The target was a DUF4440 domain-containing protein from Mesorhizobium, with this sequence: MSVTNGKPEHVAAAFANAWNRHDMDEFASLFASDANFVNVVGVWWKNRSEIEAAHRATHDTMFRDSRLEGDVSSVVELAQGLASIHYSWTLTGASAPDGTPVGIRKGILLLIVQEGRSGWRIKVAQNTDIVPAIIAPAA

The starting design was a 72-residue minibinder: MRISEERLERLLRRVEEILRRYPYERHMEEIMKMPVEDLRDIIEGLERDPKNAPLRRFLVSALRLWEARRAQ

A model of the two together, with the target as the first chain:
């Protein structure tokens, strides 16, 4: 059971493309209206509107010049029209609130995607930073 | 001079403490816990010096996120 252009793993590329255009209307459109997204520090957005507002705020500031690149590491068909995607990403160009550059970050984004009439939408997202074994104190 | 230099310095120290204590992906959430009138006062006070533009923009975005959540 395969979906062309609507293949579930293409949602990860769409996610990165919208991120890199910093187009939060496009970004939000990838999510179901009732989608849930938990970020790398446990902030939990409970619908598309919250996801959009949060990313609009960060893409106006800390992620304004950021670039997300990566590869799909895993695709699992959970049921007809339902899939999980693990997307291994690298983020560059982010800045702290005072404008100072942050280093390169790496992580893994889990997307649970559901096929609807207009194609695949993200229903659940969970993001995880790859954290080095030894972490310098916050500064 | 709507906000005194003393009050601006005090409010900025609170912001700096939040930025130091938490990872940056948490900063919006913690900043939004400050009283909104304090955020508005800091934003106004930071307008005076162009080198504060990144921090001011960040605080403006935090205020806008706070407002968006109240509207829901």
């Amino acid at each position: 059971m395969s979906v062309t252009n609507g293949k579930p793993e293409h949602v990860a590329a769409a996610f990165a493309n919208a991120w890199n255009r910093h187009d939060m209307d496009e970004f939000a459109s990838l999510f179901a209206s009732d989608a849930n997204f938990v970020n790398v520090v446990g902030v939990w957005w409970k619908n598309r509107s919250e996801i959009e507002a949060a990313h609009r705020a960060t893409h106006d500031t800390m992620f304004r010049d950021s670039r997300l690149e990566g590869d799909v590491s895993s695709v699992v068909e959970l049921a007809q029209g339902l899939a999980s995607i693990h997307y291994s990403w690298t983020l560059t160009g982010a800045s702290a609130p005072d404008g100072t550059p942050v280093g390169i970050r790496k992580g893994i984004l889990l997307l649970i995607v559901q096929e609807g009439r207009s194609g695949w939408r993200i229903k659940v997202a969970q993001n995880t930073d790859i954290v080095p074994a030894i972490i310098a104190p916050a500064a | 001079m709507r906000i005194s230099e003393e009050r601006l310095e005090r409010l900025l120290r609170r912001v700096e403490e939040i930025l130091r204590r938490y990872p940056y992906e948490r900063h919006m959430e913690e900043i939004m816990k400050m009283p909104v009138e304090d955020l508005r006062d800091i934003i106004e006070g930071l307008e005076r010096d162009p080198k504060n533009a990144p921090l001011r923009r960040f605080l403006v975005s935090a205020l806008r996120l706070w407002e968006a959540r109240r509207a829901q």

The site on the target had a helical face bearing Ala53, Ala54 and Ala57, followed by a loop with Thr61, Met62 and Phe63. Another loop supplied Pro97, Asp98, Gly99 and Val102, while Val40, Val41, Val43 and Arg105 completed a largely nonpolar surface with a few charges. The binder met it with helix 4, part of helix 1, and the loop leading into helix 2.

All structures and outcomes here were computed, so they are predictions rather than measurements. Each candidate was built from, and compared with, the best design so far, called the reference. Substitutions always refer to the binder.

## Candidate 1: E29I, L55M and L65V

The binder's Glu29, in helix 2, lay against the target's Val43. In helix 4, Leu55 grazed the target's Pro97 and Asp98, and Leu65 covered Ala53, Ala54 and Ala57. With E29I, L55M and L65V adopted, the target was predicted to be held far more weakly.

No reliable pose emerged. The shorter valine may have left the alanine face poorly covered, but any of the substitutions could have been responsible.

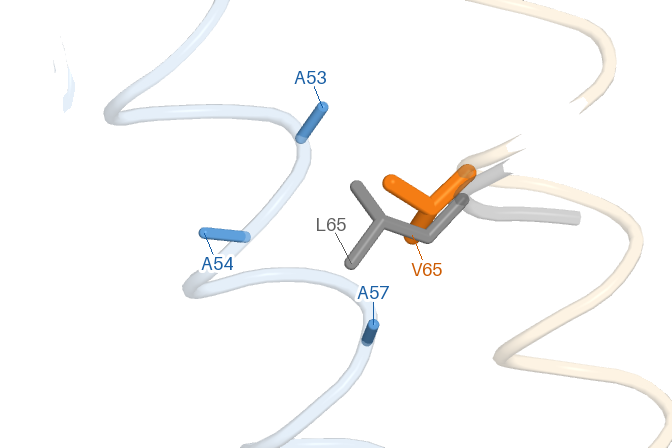
L65V beside the target's Ala53, Ala54 and Ala57, with the old side chain gray, the new one orange and target residues blue. The close-ups each come from a single predicted structure, whose polar contacts are dashed; some don't hold up in repeat predictions, and the text doesn't count them.

## Candidate 2: Y24I

The binder's loop residue Tyr24 touched the target's Met62, Phe63, Val102 and Arg105, and hydrogen-bonded to that arginine. With Y24I, the modelled complex seemed about as tightly bound, and the reference stayed.

Ile24 retained only Val102, and the binder's Glu25 stopped packing against Arg105. The ring and its hydroxyl were apparently less important than their contacts suggested.

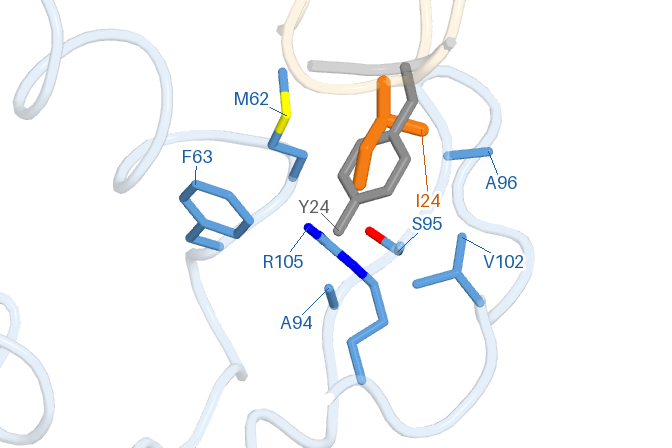
Y24I near the target's Met62, Phe63, Val102 and Arg105.

## Candidate 3: E25M, H27N and F58R

The binder's Glu25 rested on the target's Val40 and Val41 and formed a salt bridge with Arg105. His27, in helix 2, touched the target's Pro97, as did Phe58 of helix 4, which also met Thr61 and Met62. Relative to the reference, E25M, H27N and F58R made a far poorer predicted binder.

Its placement was uncertain. Removing a salt bridge and putting a charge against nonpolar residues were both plausible costs, though they could not be separated.

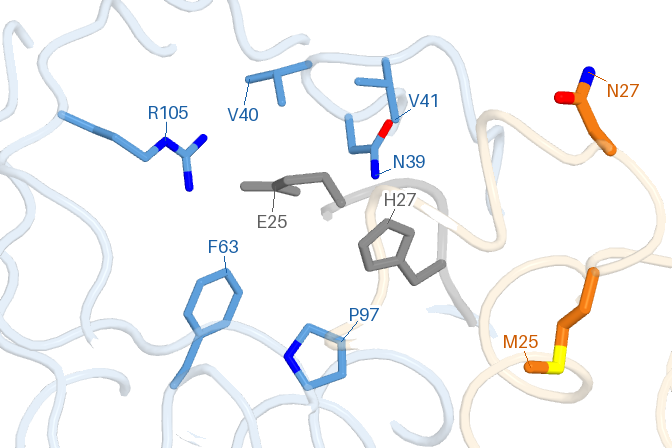
E25M and H27N overlaid on the earlier pose, near the target's Val40, Val41, Pro97 and Arg105.

## Candidate 4: E25D

This substitution shortened the acid that paired with the target's Arg105 and lay on Val40 and Val41. Versus the reference, E25D was predicted to bind better, and it became the new reference.

Asp25 preserved the salt bridge and the valine contacts and added a backbone hydrogen bond with the target's Asn39. The shorter side chain probably let the loop settle more favorably, despite bringing its charge near the target's likewise negative Asp129.

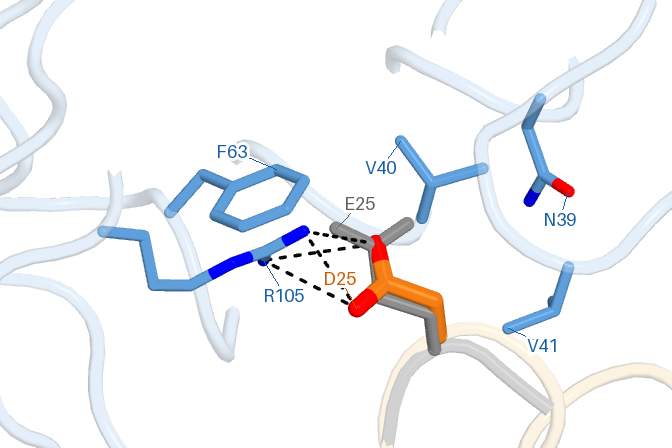
E25D among the target's Asn39, Val40, Val41 and Arg105.

## Candidate 5: L19I and Y24I

The binder's Leu19, in helix 1, touched the target's Pro97, while Tyr24 now packed only against Val102. Predicted binding after L19I and Y24I was stronger, and both were carried forward.

Each isoleucine kept its predecessor's partner. Elsewhere, the binder's Met28 gained the target's Met62, and Phe58 lost Thr61, suggesting a subtle repacking. Y24I alone had made little difference, but that was before E25D, so the gain could not be assigned to L19I.

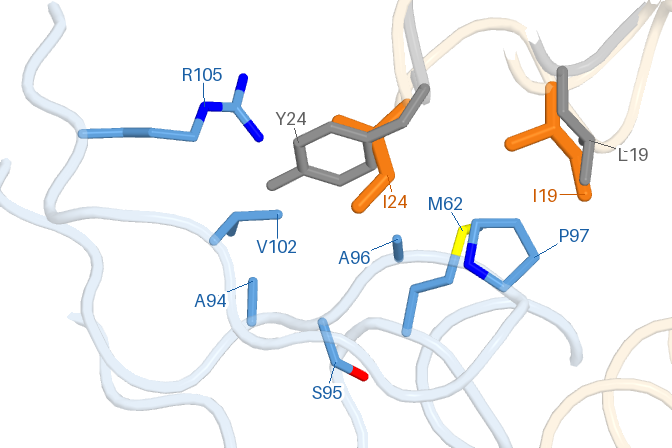
L19I and Y24I near the target's Met62, Pro97 and Val102.

## Candidate 6: R69Y

The binder's Arg69, late in helix 4, only brushed the target's Trp45. Were R69Y adopted, the target was expected to be held far more weakly.

The pose shifted, leaving Tyr69 just within reach of the target's Met62. The binder's Met28 lost Met62, Pro54 lost Gly99, and Leu55 lost a backbone hydrogen bond with Pro97. The arginine's faint contact did not explain so large an effect.

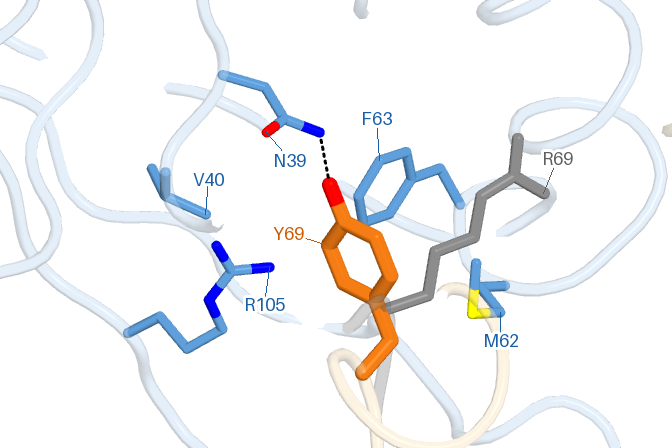
R69Y near the target's Met62 and Phe63, with the old binder overlaid on the new pose.

## Candidate 7: A71S

Ala71, at the end of the binder's helix 4, had no lasting contact with the target. With A71S, the modelled complex seemed about as tightly bound, and the substitution was not kept.

Serine found no partner either, so its hydroxyl presumably had little to offer or disturb.

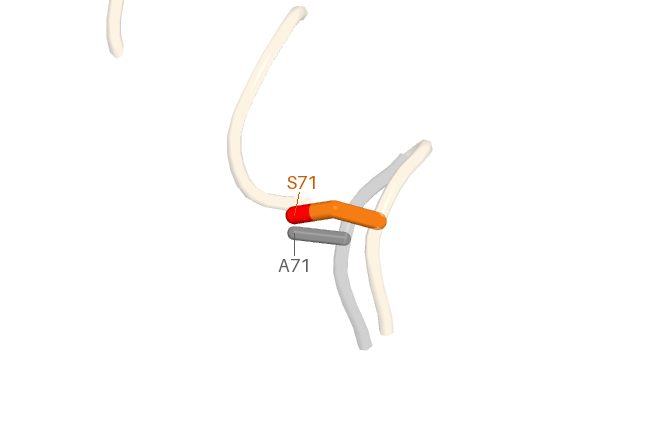
A71S, with no target residue close enough to be drawn.

## Candidate 8: R26M

The binder's loop residue Arg26 lay against the target's Val41 and hydrogen-bonded to its backbone. Relative to the reference, R26M made a roughly equivalent predicted binder, and arginine stayed.

Met26 kept the packing without the hydrogen bond. A long, flexible side chain seemed sufficient here, whether charged or not.

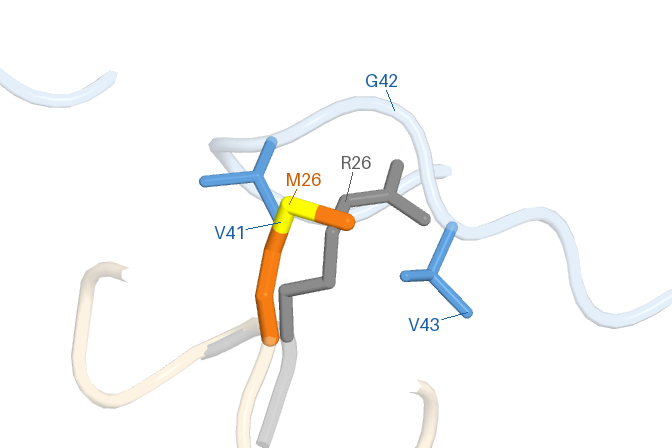
R26M beside the target's Val41, Gly42 and Val43.

## Candidate 9: H27S, M28I and A68F

In the binder's helix 2, His27 touched the target's Pro97, and Met28 spanned Ala57 and Met62. Ala68, in helix 4, barely reached the target's Ala53. Versus the reference, the design with H27S, M28I and A68F was predicted to bind better, and it took over as the reference.

Ser27 only skimmed Pro97, Ile28 kept the methionine's partners, and Phe68 settled onto Ser49 and Ala53. The binder's Ile24 also gained Ala96, while Leu65 lost Ala57 and Leu55 lost its backbone hydrogen bond with Pro97. A broad ring suits a surface of small side chains and may have helped, but no substitution was tested alone.

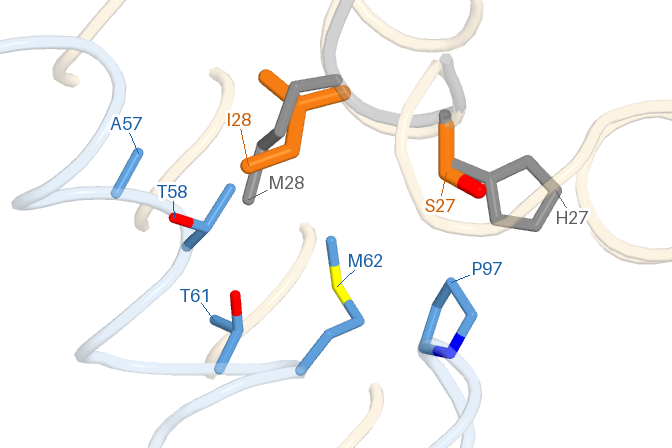
H27S and M28I near the target's Ala57, Met62 and Pro97.

## Candidate 10: I24A, E29A and L55I

The binder's Ile24 contacted the target's Met62, Ala96 and Val102. Glu29 lay on Val43, and Leu55 grazed Pro97 and Asp98. Predicted binding after I24A, E29A and L55I was far weaker.

Ala24 reached only Met62, Ala29 had no steady partner, and Ile55 just brushed Pro97. The binder's Asp25 also lost its backbone hydrogen bond with Asn39. Trimming side chains on either side of it may have loosened this segment, although L55I could have contributed.

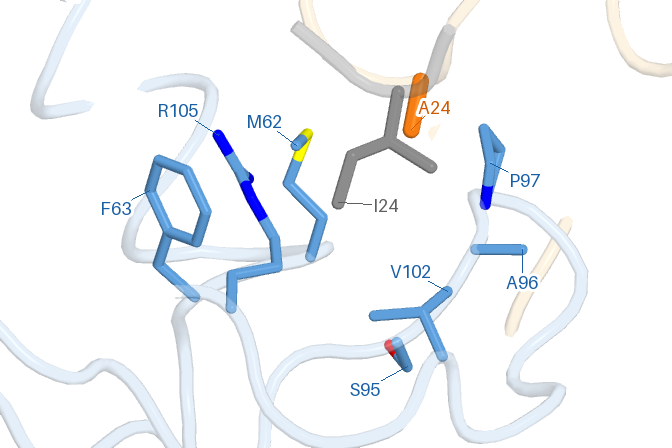
I24A near the target's Met62, Ala96 and Val102.

## Candidate 11: R26I, I28L and P54Y

The binder's Arg26 hydrogen-bonded to the backbone of the target's Val41, and Ile28 sat on Ala57 and Met62. Pro54, at the start of helix 4, nestled against the target's Asp98 and Gly99. With R26I, I28L and P54Y in place, the predicted hold on the target was far weaker.

No dependable pose was found. Tyrosine may have fitted poorly where a compact proline had met the target's loop, but the other substitutions were not cleared of blame.

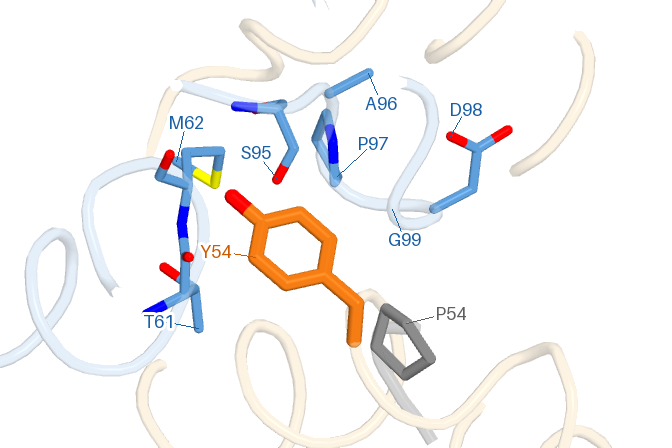
P54Y overlaid on the earlier pose, near the target's Pro97, Asp98 and Gly99.

## Candidate 12: P54S and S61A

Both positions lay in the binder's helix 4, with Pro54 against the target's Asp98 and Gly99 and Ser61 against Ala57. With P54S and S61A, the modelled complex seemed far more loosely bound.

The binder could not be placed with confidence. Both replacements were small, so crowding was an unlikely explanation, and this candidate alone could not show which mattered.

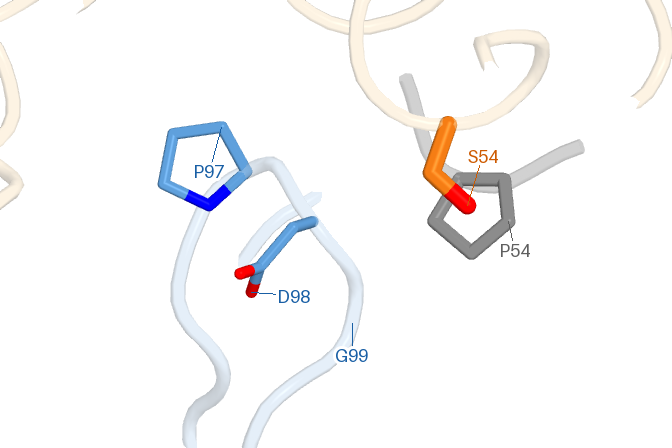
P54S beside the target's Pro97, Asp98 and Gly99.

## Candidate 13: P54S

Here only Pro54, the binder's contact with the target's Asp98 and Gly99, was replaced. Relative to the reference, P54S made a far poorer predicted binder.

Ser54 merely skimmed the target's loop. Farther away, the binder's Asp25 lost its backbone hydrogen bond with Asn39, and Ile28 lost Met62. Proline's rigid ring probably both fitted the loop and steadied the start of helix 4. Its loss was enough to account for the previous result, leaving the effect of S61A unknown.

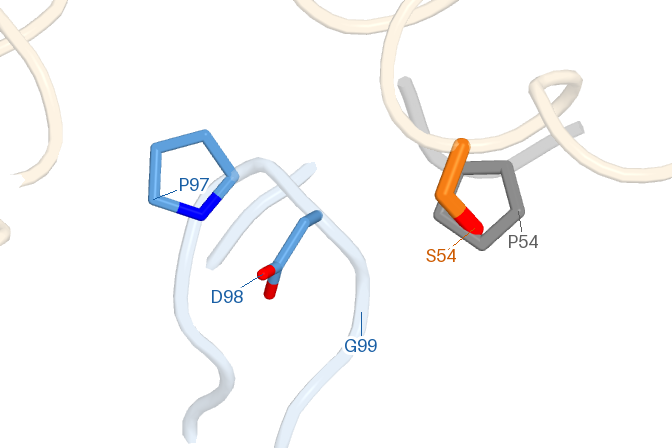
P54S with the target's Pro97, Asp98 and Gly99.

## Candidate 14: F58Y, L65R and F68W

Along the binder's helix 4, Phe58 contacted the target's Met62 and Pro97, Leu65 touched Ala53, and Phe68 covered Ser49 and Ala53. Versus the reference, the design with F58Y, L65R and F68W was predicted to bind far worse.

It had no trustworthy pose. Each substitution added bulk and a polar group to a mostly nonpolar contact, which may have prevented the helix from lying close.

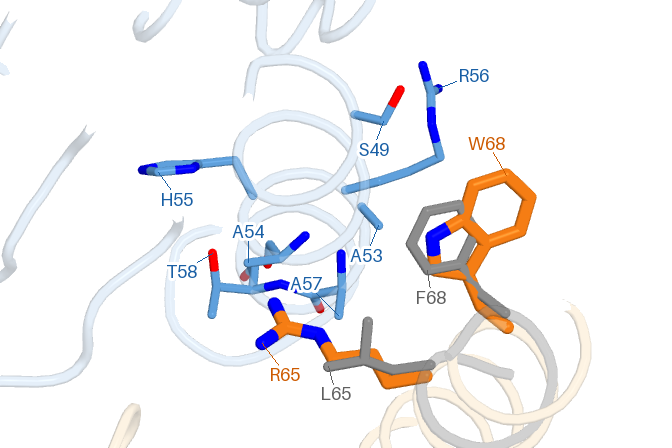
L65R and F68W overlaid on the earlier pose, near the target's Ser49, Ala53 and Ala57.

## Candidate 15: E29V and F58Q

The binder's Glu29 rested on the target's Val43, and Phe58 spanned Met62 and Pro97. Predicted binding after E29V and F58Q was far weaker.

The pose was again unresolved. Glutamine would be a poor substitute for a nonpolar ring, and valine lacks glutamate's reach and charge. Every candidate altering either position had fared badly, but always with other substitutions present.

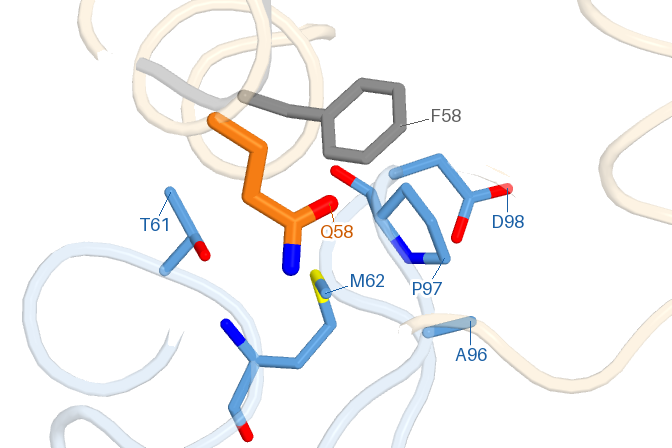
F58Q overlaid on the earlier pose, near the target's Thr61, Met62 and Pro97.

## Candidate 16: I19V, R26Y and I28F

The binder's Ile19 touched the target's Pro97, Arg26 bonded to the Val41 backbone, and Ile28 lay on Ala57 and Met62. Were I19V, R26Y and I28F adopted, the target was expected to be held far more weakly.

No convincing arrangement emerged. The rigid rings may have been hard to accommodate, or valine too short. Loss of the arginine's hydrogen bond seemed an insufficient explanation, since R26M had been tolerated earlier.

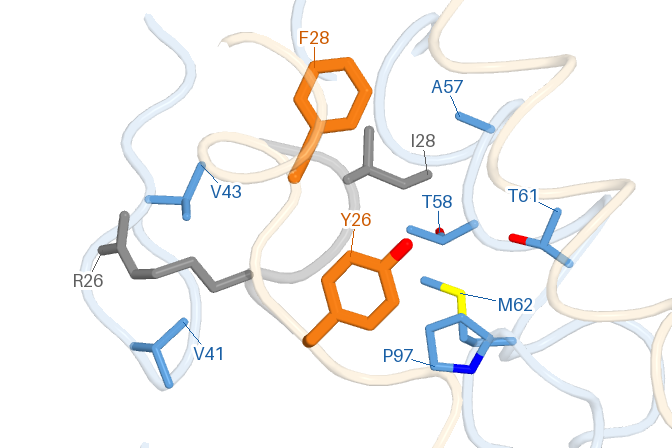
R26Y and I28F overlaid on the earlier pose, near the target's Val41, Ala57 and Met62.

## Candidate 17: E5P

Glu5, early in the binder's helix 1, made no persistent contact with the target. With E5P, the modelled complex seemed about as tightly bound, and the reference was unchanged.

Pro5 likewise stayed clear of the target. Proline is often tolerated in a helix's first turn, which may explain the lack of effect.

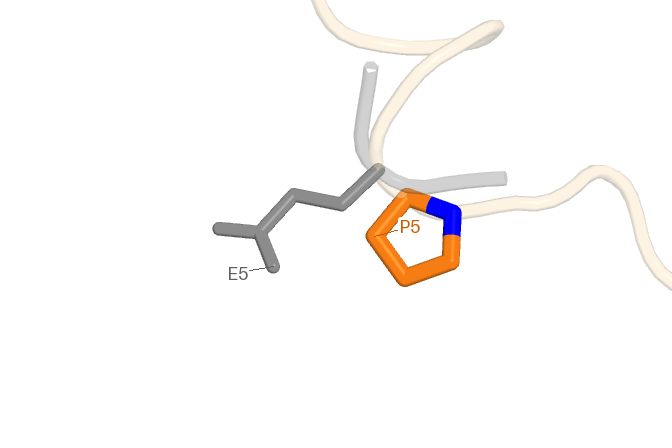
E5P, with no target residue near enough to be shown.

## The best design and what the target favored

Candidate 9 was the best overall, carrying L19I, Y24I, E25D, H27S, M28I and A68F. It had a confidently modelled interface and was predicted to bind far better than the starting design.

Its sequence was: MRISEERLERLLRRVEEIIRRYPIDRSIEEIMKMPVEDLRDIIEGLERDPKNAPLRRFLVSALRLWEFRRAQ

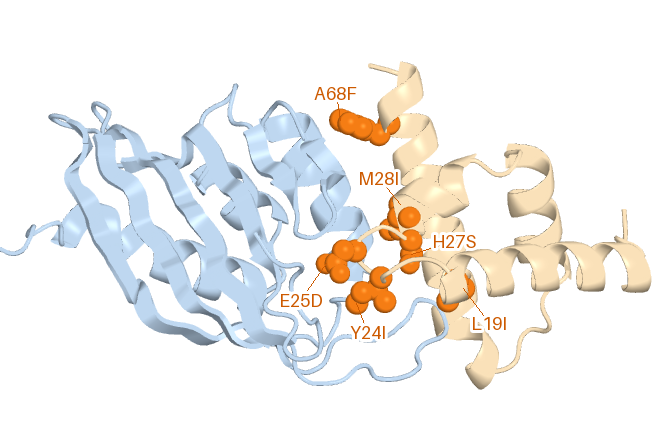
The final complex, with the target pale blue, the binder pale orange and side chains that differ from the start as orange spheres.

The clearest evidence concerned binder positions 25 and 54. The predictions favored a short acid at 25, paired with the target's Arg105 and with the loop backbone close to Asn39. At 54 they favored proline against the target's Asp98 and Gly99.

Around these, the preferred design used nonpolar side chains: Ile19 on the target's Pro97, Ile24 on Met62, Ala96 and Val102, Ile28 on Ala57 and Met62, Phe58 on Met62 and Pro97, and Leu65 and Phe68 on Ala53. The binder's Pro23, Glu29 and Ser61 added packing on Val41, Val43 and Ala57, respectively. Support for these choices came mostly from grouped substitutions or modelled contacts. Position 26 accepted arginine or methionine, and positions 5 and 71 tolerated the substitutions tried.

The predictions argued against serine at 54 and tyrosine at 69, even though Arg69 scarcely met the target. More tentatively, they disfavored trimming positions 24 and 29, placing a bulky ring at 28, or introducing polar groups at 58 and 65, where the binder faced the target's nonpolar surface.